# Tuning a minibinder against a Marsarchaeota acetyltransferase

The starting design was a helical minibinder of 66 residues, docked mainly through its second and third helices against ribosomal-protein-alanine N-acetyltransferase from Candidatus Marsarchaeota. All structures and binding outcomes here were computed, and none was measured.

Target sequence: MWVKSCNYVLSIEIRPANLTDIDDVIRLNRLTLPENYPPQFFYDVFMQYPKAFIVARSASMLVGYVMTRIEKTLTVIKWINRAHIISVAVHPAYRRQGIARKMMIEACKASYEFYKASEVYLEVRVTNEPAINLYKGLGFEIKEINRGYYSDGEDAYVMHSPLPLKVSD

Starting binder: MDISKFKTDEELLQFVIDLYEEQGRQGIEAMVAYFDYDERKRFMRVKRLYRRRYGSEAYARMFLGR

The predicted pose of the binder on its target:
Amino acid sequence: MWVKSCNYVLSIEIRPANLTDIDDVIRLNRLTLPENYPPQFFYDVFMQYPKAFIVARSASMLVGYVMTRIEKTLTVIKWINRAHIISVAVHPAYRRQGIARKMMIEACKASYEFYKASEVYLEVRVTNEPAINLYKGLGFEIKEINRGYYSDGEDAYVMHSPLPLKVSD
Amino acid sequence: MDISKFKTDEELLQFVIDLYEEQGRQGIEAMVAYFDYDERKRFMRVKRLYRRRYGSEAYARMFLGR
């Protein structure tokens, strides 16, 4: 019995965000990423697509998030939904433990199941090899380059995947 | 912001210039946060138009914080 409860103390909880998570998400964004969206934007995305906004907690500490929205676009004969992963962060002390991978799988699953998204895309700095490798491992492919995309002038790869993701847990 | 109301990239470019004059780079960044895929591609095209027309130094000030 005691050995099982030790696992629960060390576990990372990955779940859809609640409203009460969003201030912690904003703080983690400012701690970890140069792309610091206005606070209201985080709340707007959460309110519109809560099931695809995923957080990770170690006990009371928020250690990761994936912020996802759904973009509707018209093809020749129908509307389709396209998931956009806007921002992903993991607290520096918790990196390299598969947390980002798990959160992205949950965000993509929710995007497909609840929001009917048929594909997902994201932007990533062309120099961010760890993130690029993570996304390739999830089945994303580089489809284009947006030159000078980031505010410091760095280019972005635009990476896409069909949904549902073709990965084994 | 719904940028589909701008019929041409020139009209959107002028709006971006006006927004920069009123709110600086932060105003542009706040607007762009809400763009979807097609709006971001259009914005990238508009940035290239700006760079071609006004040069790399003006581009860096408006879009790169330099």

On binder helix 2, Ala33 and Tyr34 covered a target patch formed by Tyr37, Phe41 and Asp44, while the nearby binder backbone hydrogen-bonded to target Arg69 and Glu71. On helix 3, the binder's own Tyr37 and Arg40 reached target Tyr121 and surrounding glutamates. Binder Met44, Lys47 and, from helix 4, Leu64 met the target stretch from Asn146 to Gly153, most of it loop.

Each mutant was built on and compared with the reference, meaning the best design up to that point.

## A30W+K47L

Binder Ala30, on helix 2, only grazed target Pro38, while binder Lys47 hydrogen-bonded to the backbone of target Gly148. On this prediction, A30W+K47L would make binding weaker, so the starting design remained the reference.

The tryptophan rested against Pro38, but the leucine found no lasting partner. Leucine's side chain cannot donate a hydrogen bond, and that loss may have outweighed the added packing.

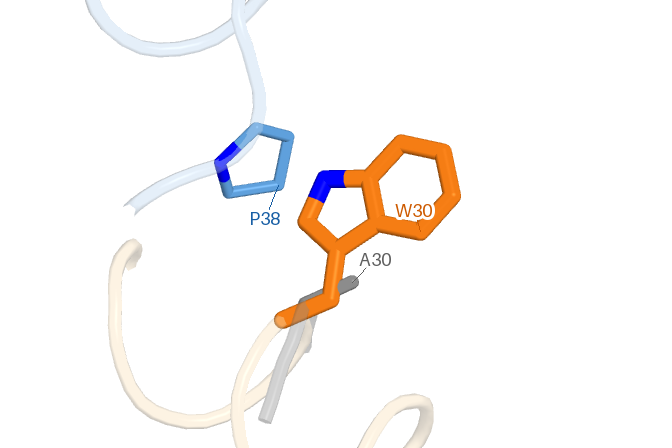
A30W beside target Pro38, with the old side chain in gray, the new one in orange and the target in blue. Dashes in these pictures mark polar contacts in a single prediction; the text goes by what most predictions agree on, which may be fewer bonds.

## A33M+D36N

Binder Ala33 lay against target Tyr37 and Phe41, and Asp36, in the binder's loop, against target Glu71. For A33M+D36N, predicted affinity was higher than the reference's, and both changes were carried forward.

Met33 contacted target Pro38 and Phe41 and kept the backbone bond to target Arg69. Asn36 stayed against Glu71, while binder Arg40 lost its packing with target Tyr121. Methionine probably filled the hydrophobic patch better, and asparagine may have relieved repulsion between two acids, but this mutant could not separate the effects.

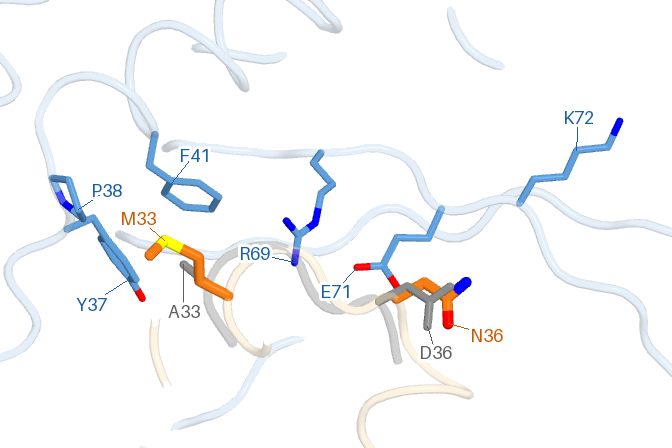
A33M+D36N with target Tyr37, Pro38, Phe41, Arg69 and Glu71.

## K41Y+M44Q

On binder helix 3, Lys41 now only brushed target Glu144, while Met44 leaned on target Asn146 and Tyr149. The modelled complex bearing K41Y+M44Q was likely looser than the reference's, and the pair was dropped.

The tyrosine made no consistent contact. Gln44 retained only Asn146, and binder Arg40 also came away from Tyr149. A polar amide was plausibly a poorer neighbour for that ring than methionine.

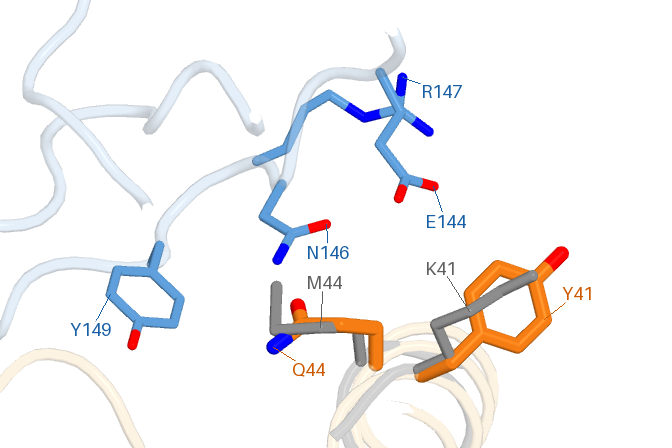
K41Y+M44Q near target Glu144, Asn146, Arg147 and Tyr149.

## M33Y+Y34V

Binder Met33 covered target Pro38 and Phe41, and binder Tyr34 shared Phe41 while hydrogen-bonding to target Asp44. The sequence containing M33Y+Y34V was predicted to bind far more loosely and was discarded.

No reliable placement emerged, so there were no new contacts to read. Valine lacks both the ring and the hydroxyl that Tyr34 used, and a rigid tyrosine might have crowded position 33. Either could have been responsible.

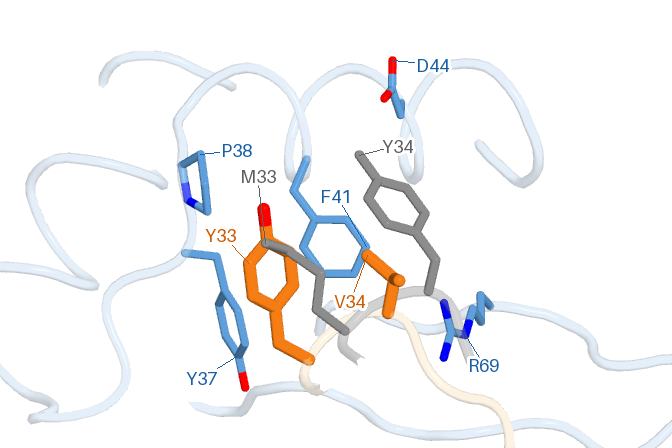
M33Y+Y34V with target Tyr37, Pro38, Phe41, Asp44 and Arg69.

## R40K+K41E

Binder Arg40 formed a salt bridge with target Glu123, hydrogen-bonded to Tyr121 and lay against Tyr149, despite the positive target Arg69 close by. Binder Lys41 skimmed target Glu144. It seemed that R40K+K41E left predicted affinity lower, so the reference stood.

Lys40 kept the salt bridge but hydrogen-bonded to Tyr149 instead of Tyr121, and Glu41 put a negative charge beside Glu144. That repulsion, the loss of arginine's broad guanidinium group, or both could explain the decline.

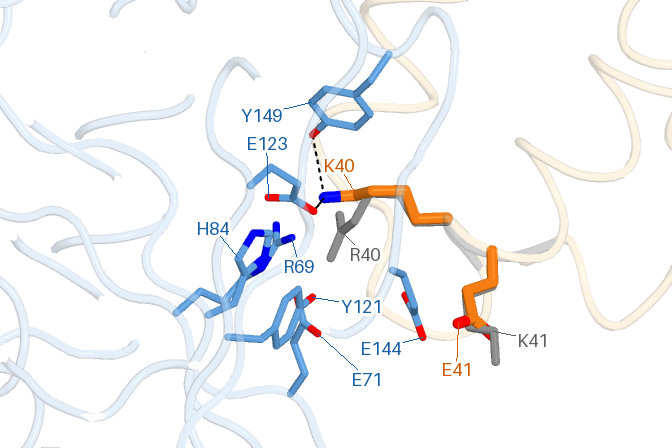
R40K+K41E among target Arg69, Tyr121, Glu123, Glu144 and Tyr149.

## Y37R+R40Y

Binder Tyr37 nestled among target Arg82, Tyr121 and His160 and hydrogen-bonded to Glu144, while binder Arg40 paired with target Glu123. The bottom line on Y37R+R40Y was poorer predicted binding, and neither change was kept.

Arg37 formed a salt bridge with Glu144 and touched target Tyr121 and Val158. Tyr40 met target Asn146 and Tyr149 but could not replace the charge pair with Glu123. Binder Met44, Lys47 and Leu64 all lost contacts with the target loop, suggesting that the swap shifted how the binder sat.

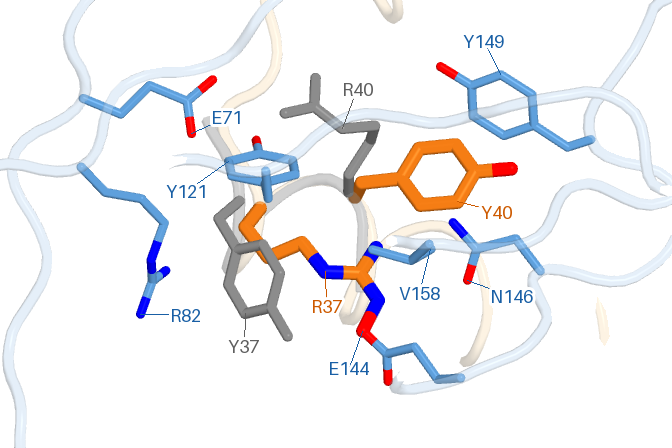
Y37R+R40Y with target Tyr121, Glu144, Asn146, Tyr149 and Val158.

## N36E+Y37N

Binder Asn36 rested on target Glu71. Binder Tyr37 bonded to the same residue through a backbone hydrogen bond, with its ring against target Arg82, Tyr121 and His160. By this prediction, N36E+Y37N would make binding much weaker, and the reference was retained.

The binder could not be placed with confidence. Glutamate may have been repelled by Glu71, and asparagine was probably too small to stand in for the ring.

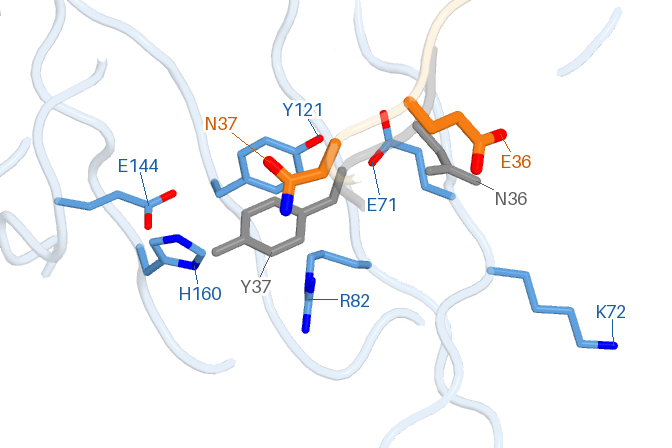
N36E+Y37N near target Glu71, Arg82, Tyr121, Glu144 and His160.

## Y37N

This mutant changed only binder Tyr37, the partner of target Arg82, Tyr121, Glu144 and His160. For Y37N, computed affinity was far lower than the reference's, and the change was rejected.

Again there was no trustworthy docking, so this change was enough without N36E. A short amide presumably could not both fill the tyrosine's space and reach Glu144.

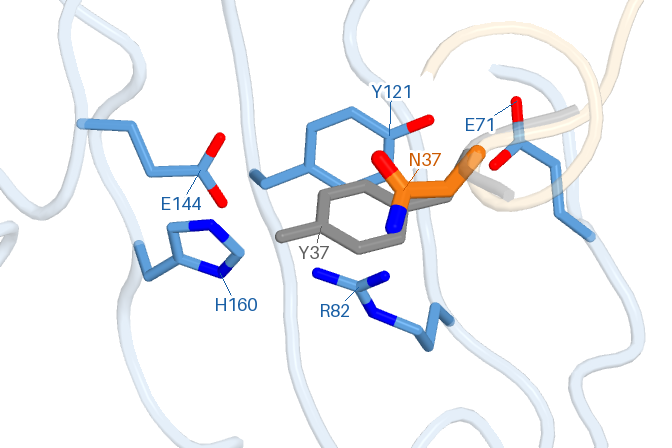
Y37N with target Glu71, Arg82, Tyr121, Glu144 and His160.

## K47S+L64S

Binder Lys47 bonded to the backbone of target Gly148, and binder Leu64 sat against target Gly153. The complex with K47S+L64S was expected to be looser than the reference's, so both changes were set aside.

Ser47 had no persistent contact, and Ser64 just reached target Ser151. Serine was probably too short to hold the target loop from these positions, though each change's share of the loss was unknown.

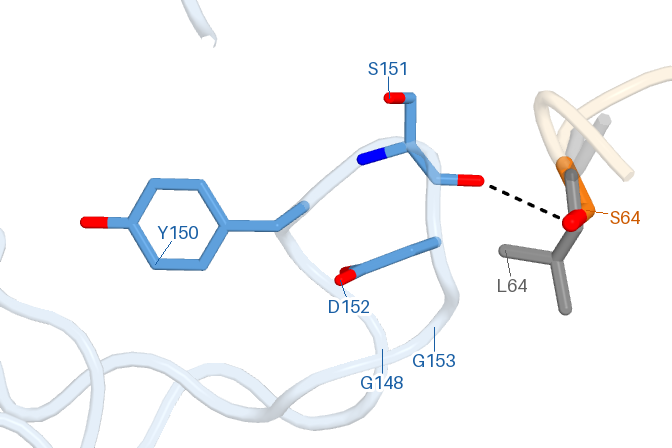
L64S beside target Gly148, Tyr150, Ser151, Asp152 and Gly153.

## M33I+K41R

Binder Met33 lay over target Pro38 and Phe41, and binder Lys41 had only marginal contact with target Glu144. The sequence containing M33I+K41R was predicted to bind about as tightly as the reference, which stayed in place.

Ile33 touched target Tyr37, Pro38 and Phe41, and Arg41 made a salt bridge with Glu144. Another sizeable aliphatic residue seemed acceptable at 33, and the bridge seemed to add little, although a gain and a loss could have cancelled.

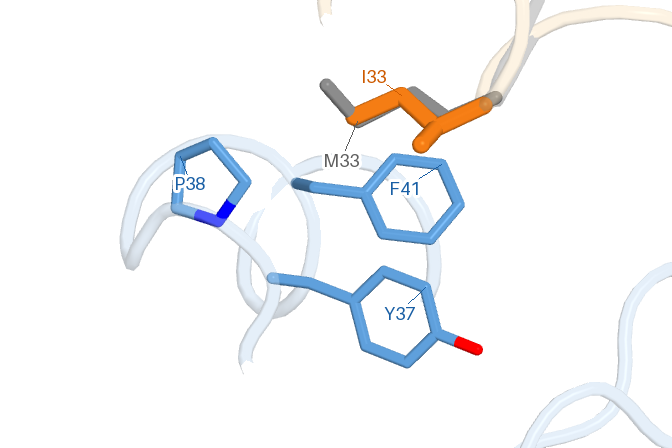
M33I against target Tyr37, Pro38 and Phe41.

## Y34F+F63M

Binder Tyr34 contacted target Phe41 and hydrogen-bonded to Asp44, whereas Phe63, on binder helix 4, had no regular target partner. It appeared that Y34F+F63M left predicted affinity far lower, and the pair was abandoned.

The binding geometry became uncertain. Phenylalanine lacks only tyrosine's hydroxyl, which made the bond to Asp44 a suspect, but F63M might also have disturbed the binder's own fold.

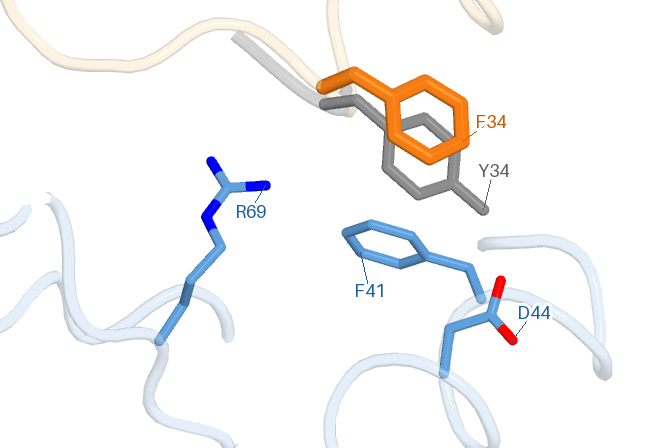
Y34F near target Phe41, Asp44 and Arg69.

## E29T

Glu29, on binder helix 2, made glancing contact with target Ser151. In short, E29T left predicted binding essentially unaffected, and it was not adopted.

Thr29 did not consistently reach the target, suggesting that neither the glutamate's charge nor its light touch had contributed much.

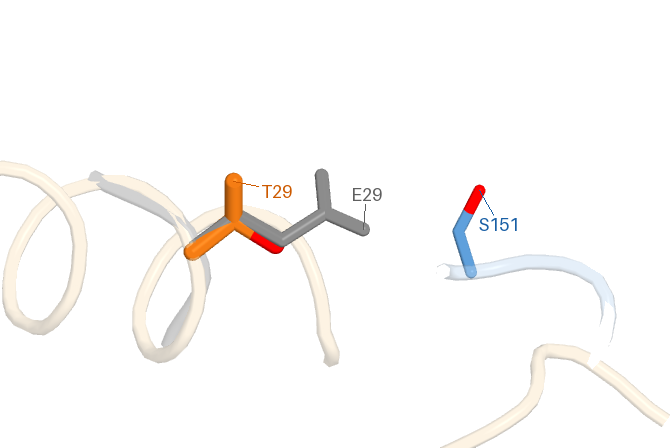
E29T with target Ser151.

## L64F

Binder Leu64 leaned on Gly153 in the target loop. On this prediction, L64F would make binding stronger, and it joined A33M+D36N in the reference.

Phe64 spread across target Gly148, Ser151 and Gly153. Glycines leave the backbone exposed, and a flat ring probably covered that surface better than a branched leucine. This also fitted the earlier decline of the pair that put serine here.

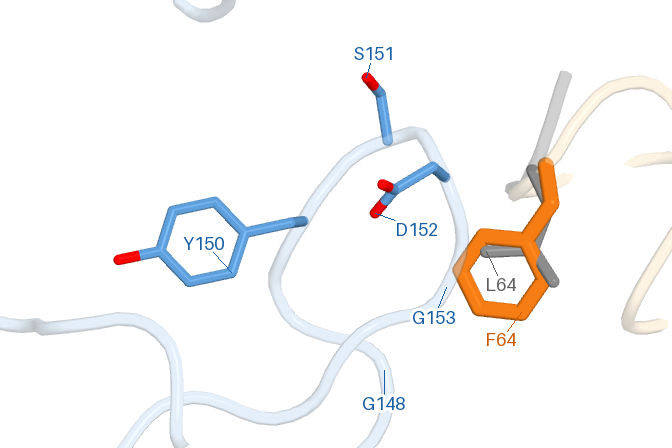
L64F beside target Gly148, Tyr150, Ser151, Asp152 and Gly153.

## R25I+M33A

On binder helix 2, Arg25 had no stable contact with the target, while Met33 now spanned target Tyr37, Pro38 and Phe41. For R25I+M33A, modelled affinity fell far below the reference's, and neither change went forward.

Ile25 likewise found no partner. Ala33 kept only Phe41 of that patch and made a backbone bond to target Arg69. Binder Tyr34 gained packing with target Asp44, but binder Tyr37 lost target Arg82. Reduced hydrophobic coverage was the likelier cause, though R25I could have contributed.

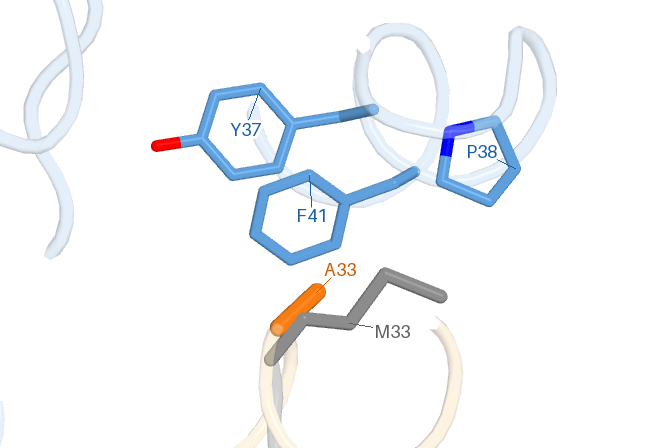
M33A with target Tyr37, Pro38 and Phe41.

## N36L+F63Y

Binder Asn36 sat against target Glu71, and binder Phe63 now lightly touched target Ser151. The predicted complex bearing N36L+F63Y was likely much looser, so the reference held.

No dependable arrangement was found, leaving no contacts to explain the result. Leucine may have suited a loop beside a charged residue poorly, or the added hydroxyl may have upset helix 4.

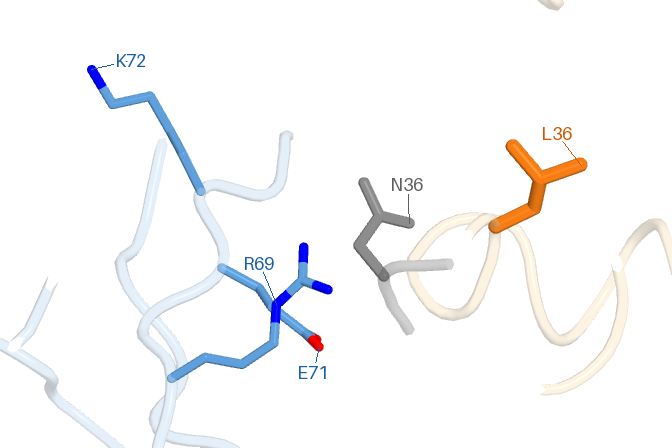
N36L laid onto the earlier design's pose, with target Arg69, Glu71 and Lys72.

## M33A

Here binder Met33, which covered target Tyr37, Pro38 and Phe41, was returned to alanine on its own. The sequence containing M33A was computed to bind far more loosely, and methionine stayed.

Ala33 reached target Tyr37 and Phe41 but missed Pro38. Binder Tyr37 again lost target Arg82, and binder Arg40 moved its hydrogen bond from target Tyr121 to Tyr149. This isolated the value of Met33, which probably both filled its patch and helped seat helix 3.

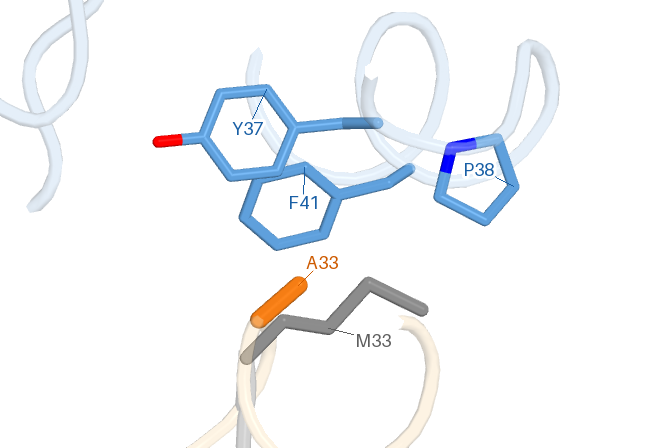
M33A beside target Tyr37, Pro38 and Phe41.

## Y34Q+K47L

Binder Tyr34 engaged target Phe41 and Asp44, and binder Lys47 bonded to the backbone of target Gly148. It seemed that Y34Q+K47L left expected affinity far lower, and the mutant was dropped.

The binder settled into no convincing position. Glutamine can hydrogen-bond but offers Phe41 no ring, and leucine cannot replace lysine's amine, so both ends of the interface may have suffered.

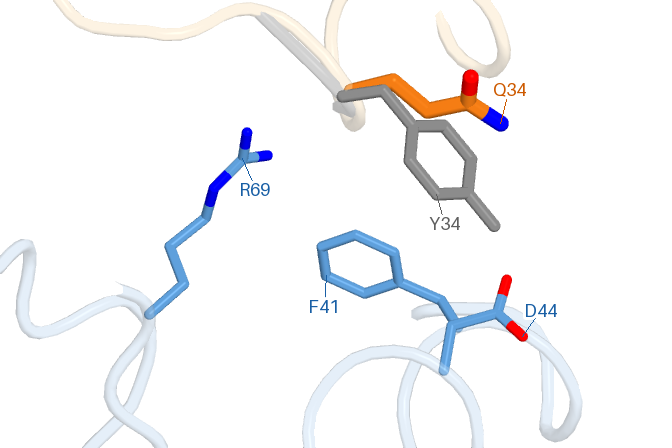
Y34Q laid onto the earlier design's pose, with target Phe41, Asp44 and Arg69.

## E57R

Glu57, on binder helix 4, had no sustained contact with the target. The upshot of E57R was about the same predicted binding, and the reference was unchanged.

Arg57 found no partner either. The position was probably too far from the interface for a charge reversal to matter.

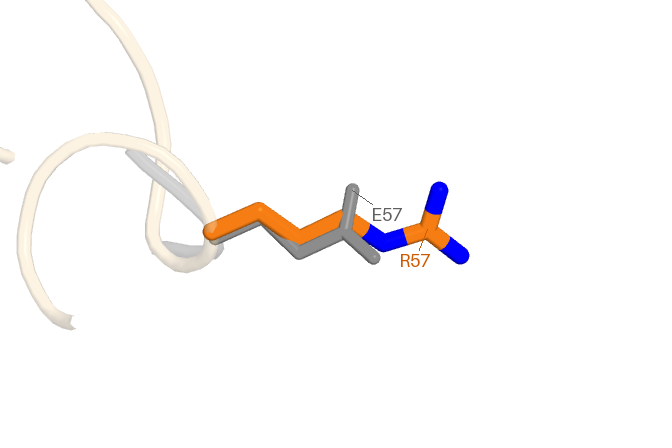
E57R, with no target residue close enough to be drawn.

## E29W+S56D

Binder Glu29 grazed target Ser151, and Ser56, on binder helix 4, made no lasting target contact. On this prediction, E29W+S56D would make binding stronger, and the mutant became the reference.

Trp29 lay against target Tyr37, while Asp56 stayed off the interface. The indole plausibly extended the hydrophobic contact beside binder Met33, something the smaller threonine had not done. Neither change was tried alone, however, so an indirect benefit from S56D remained possible.

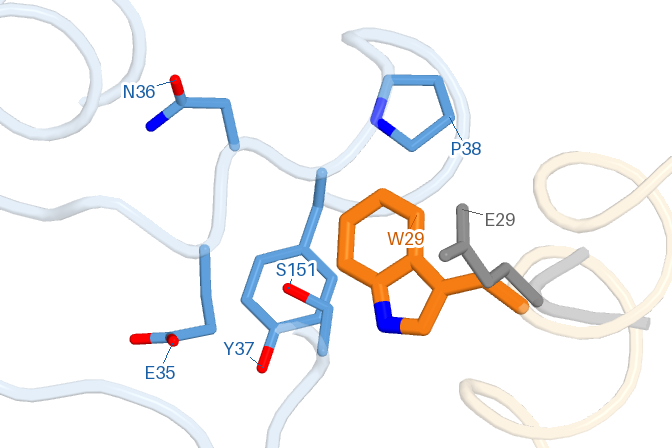
E29W among target Glu35, Asn36, Tyr37, Pro38 and Ser151.

## The resulting design: E29W+A33M+D36N+S56D+L64F

That mutant was the best overall, with a confidently modelled interface and far better predicted binding than the starting design.

Final binder: MDISKFKTDEELLQFVIDLYEEQGRQGIWAMVMYFNYDERKRFMRVKRLYRRRYGDEAYARMFFGR

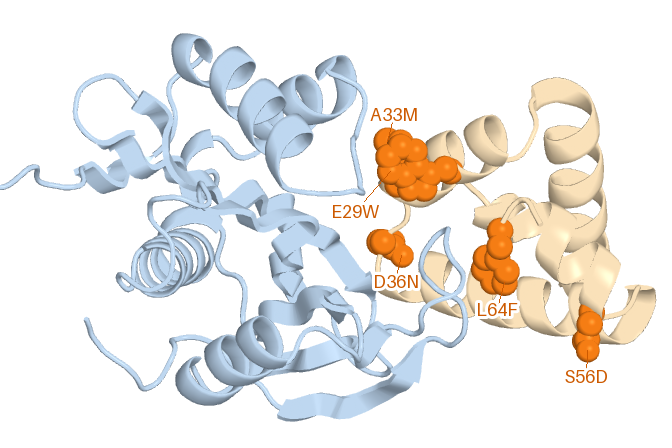
The whole final complex, with the target in pale blue, the binder in pale orange and side chains that differ from the start as orange spheres.

## What this target wants from a binder

The predictions favored generous hydrophobic cover of target Tyr37, Pro38 and Phe41. Methionine at binder position 33 had the clearest support, isoleucine seemed tolerated, and tryptophan at 29 probably helped. Tyrosine at 34 offered a ring to target Phe41 and a hydroxyl to target Asp44. Every mutant replacing it fared far worse, though each carried a second change.

In the centre, they favored the binder's tyrosine at 37, facing target Tyr121, Glu144 and His160, and arginine at 40, paired with target Glu123. Backbone bonds to target Arg69 and Glu71 persisted in the final design, with a small, neutral asparagine at binder position 36 whose own contribution was never isolated.

Along the target stretch from Asn146 to Gly153, they favored phenylalanine at binder position 64 and, on the evidence of paired changes, nonpolar methionine at 44 and a long hydrogen-bond donor, lysine, at 47.

The predictions argued most directly against shrinking binder Met33 or Tyr37. More tentatively, they disfavored replacing binder Tyr34 or Arg40, shortening the side chains that reached the target loop, and putting acids at binder positions 36 or 41, opposite the target's glutamates.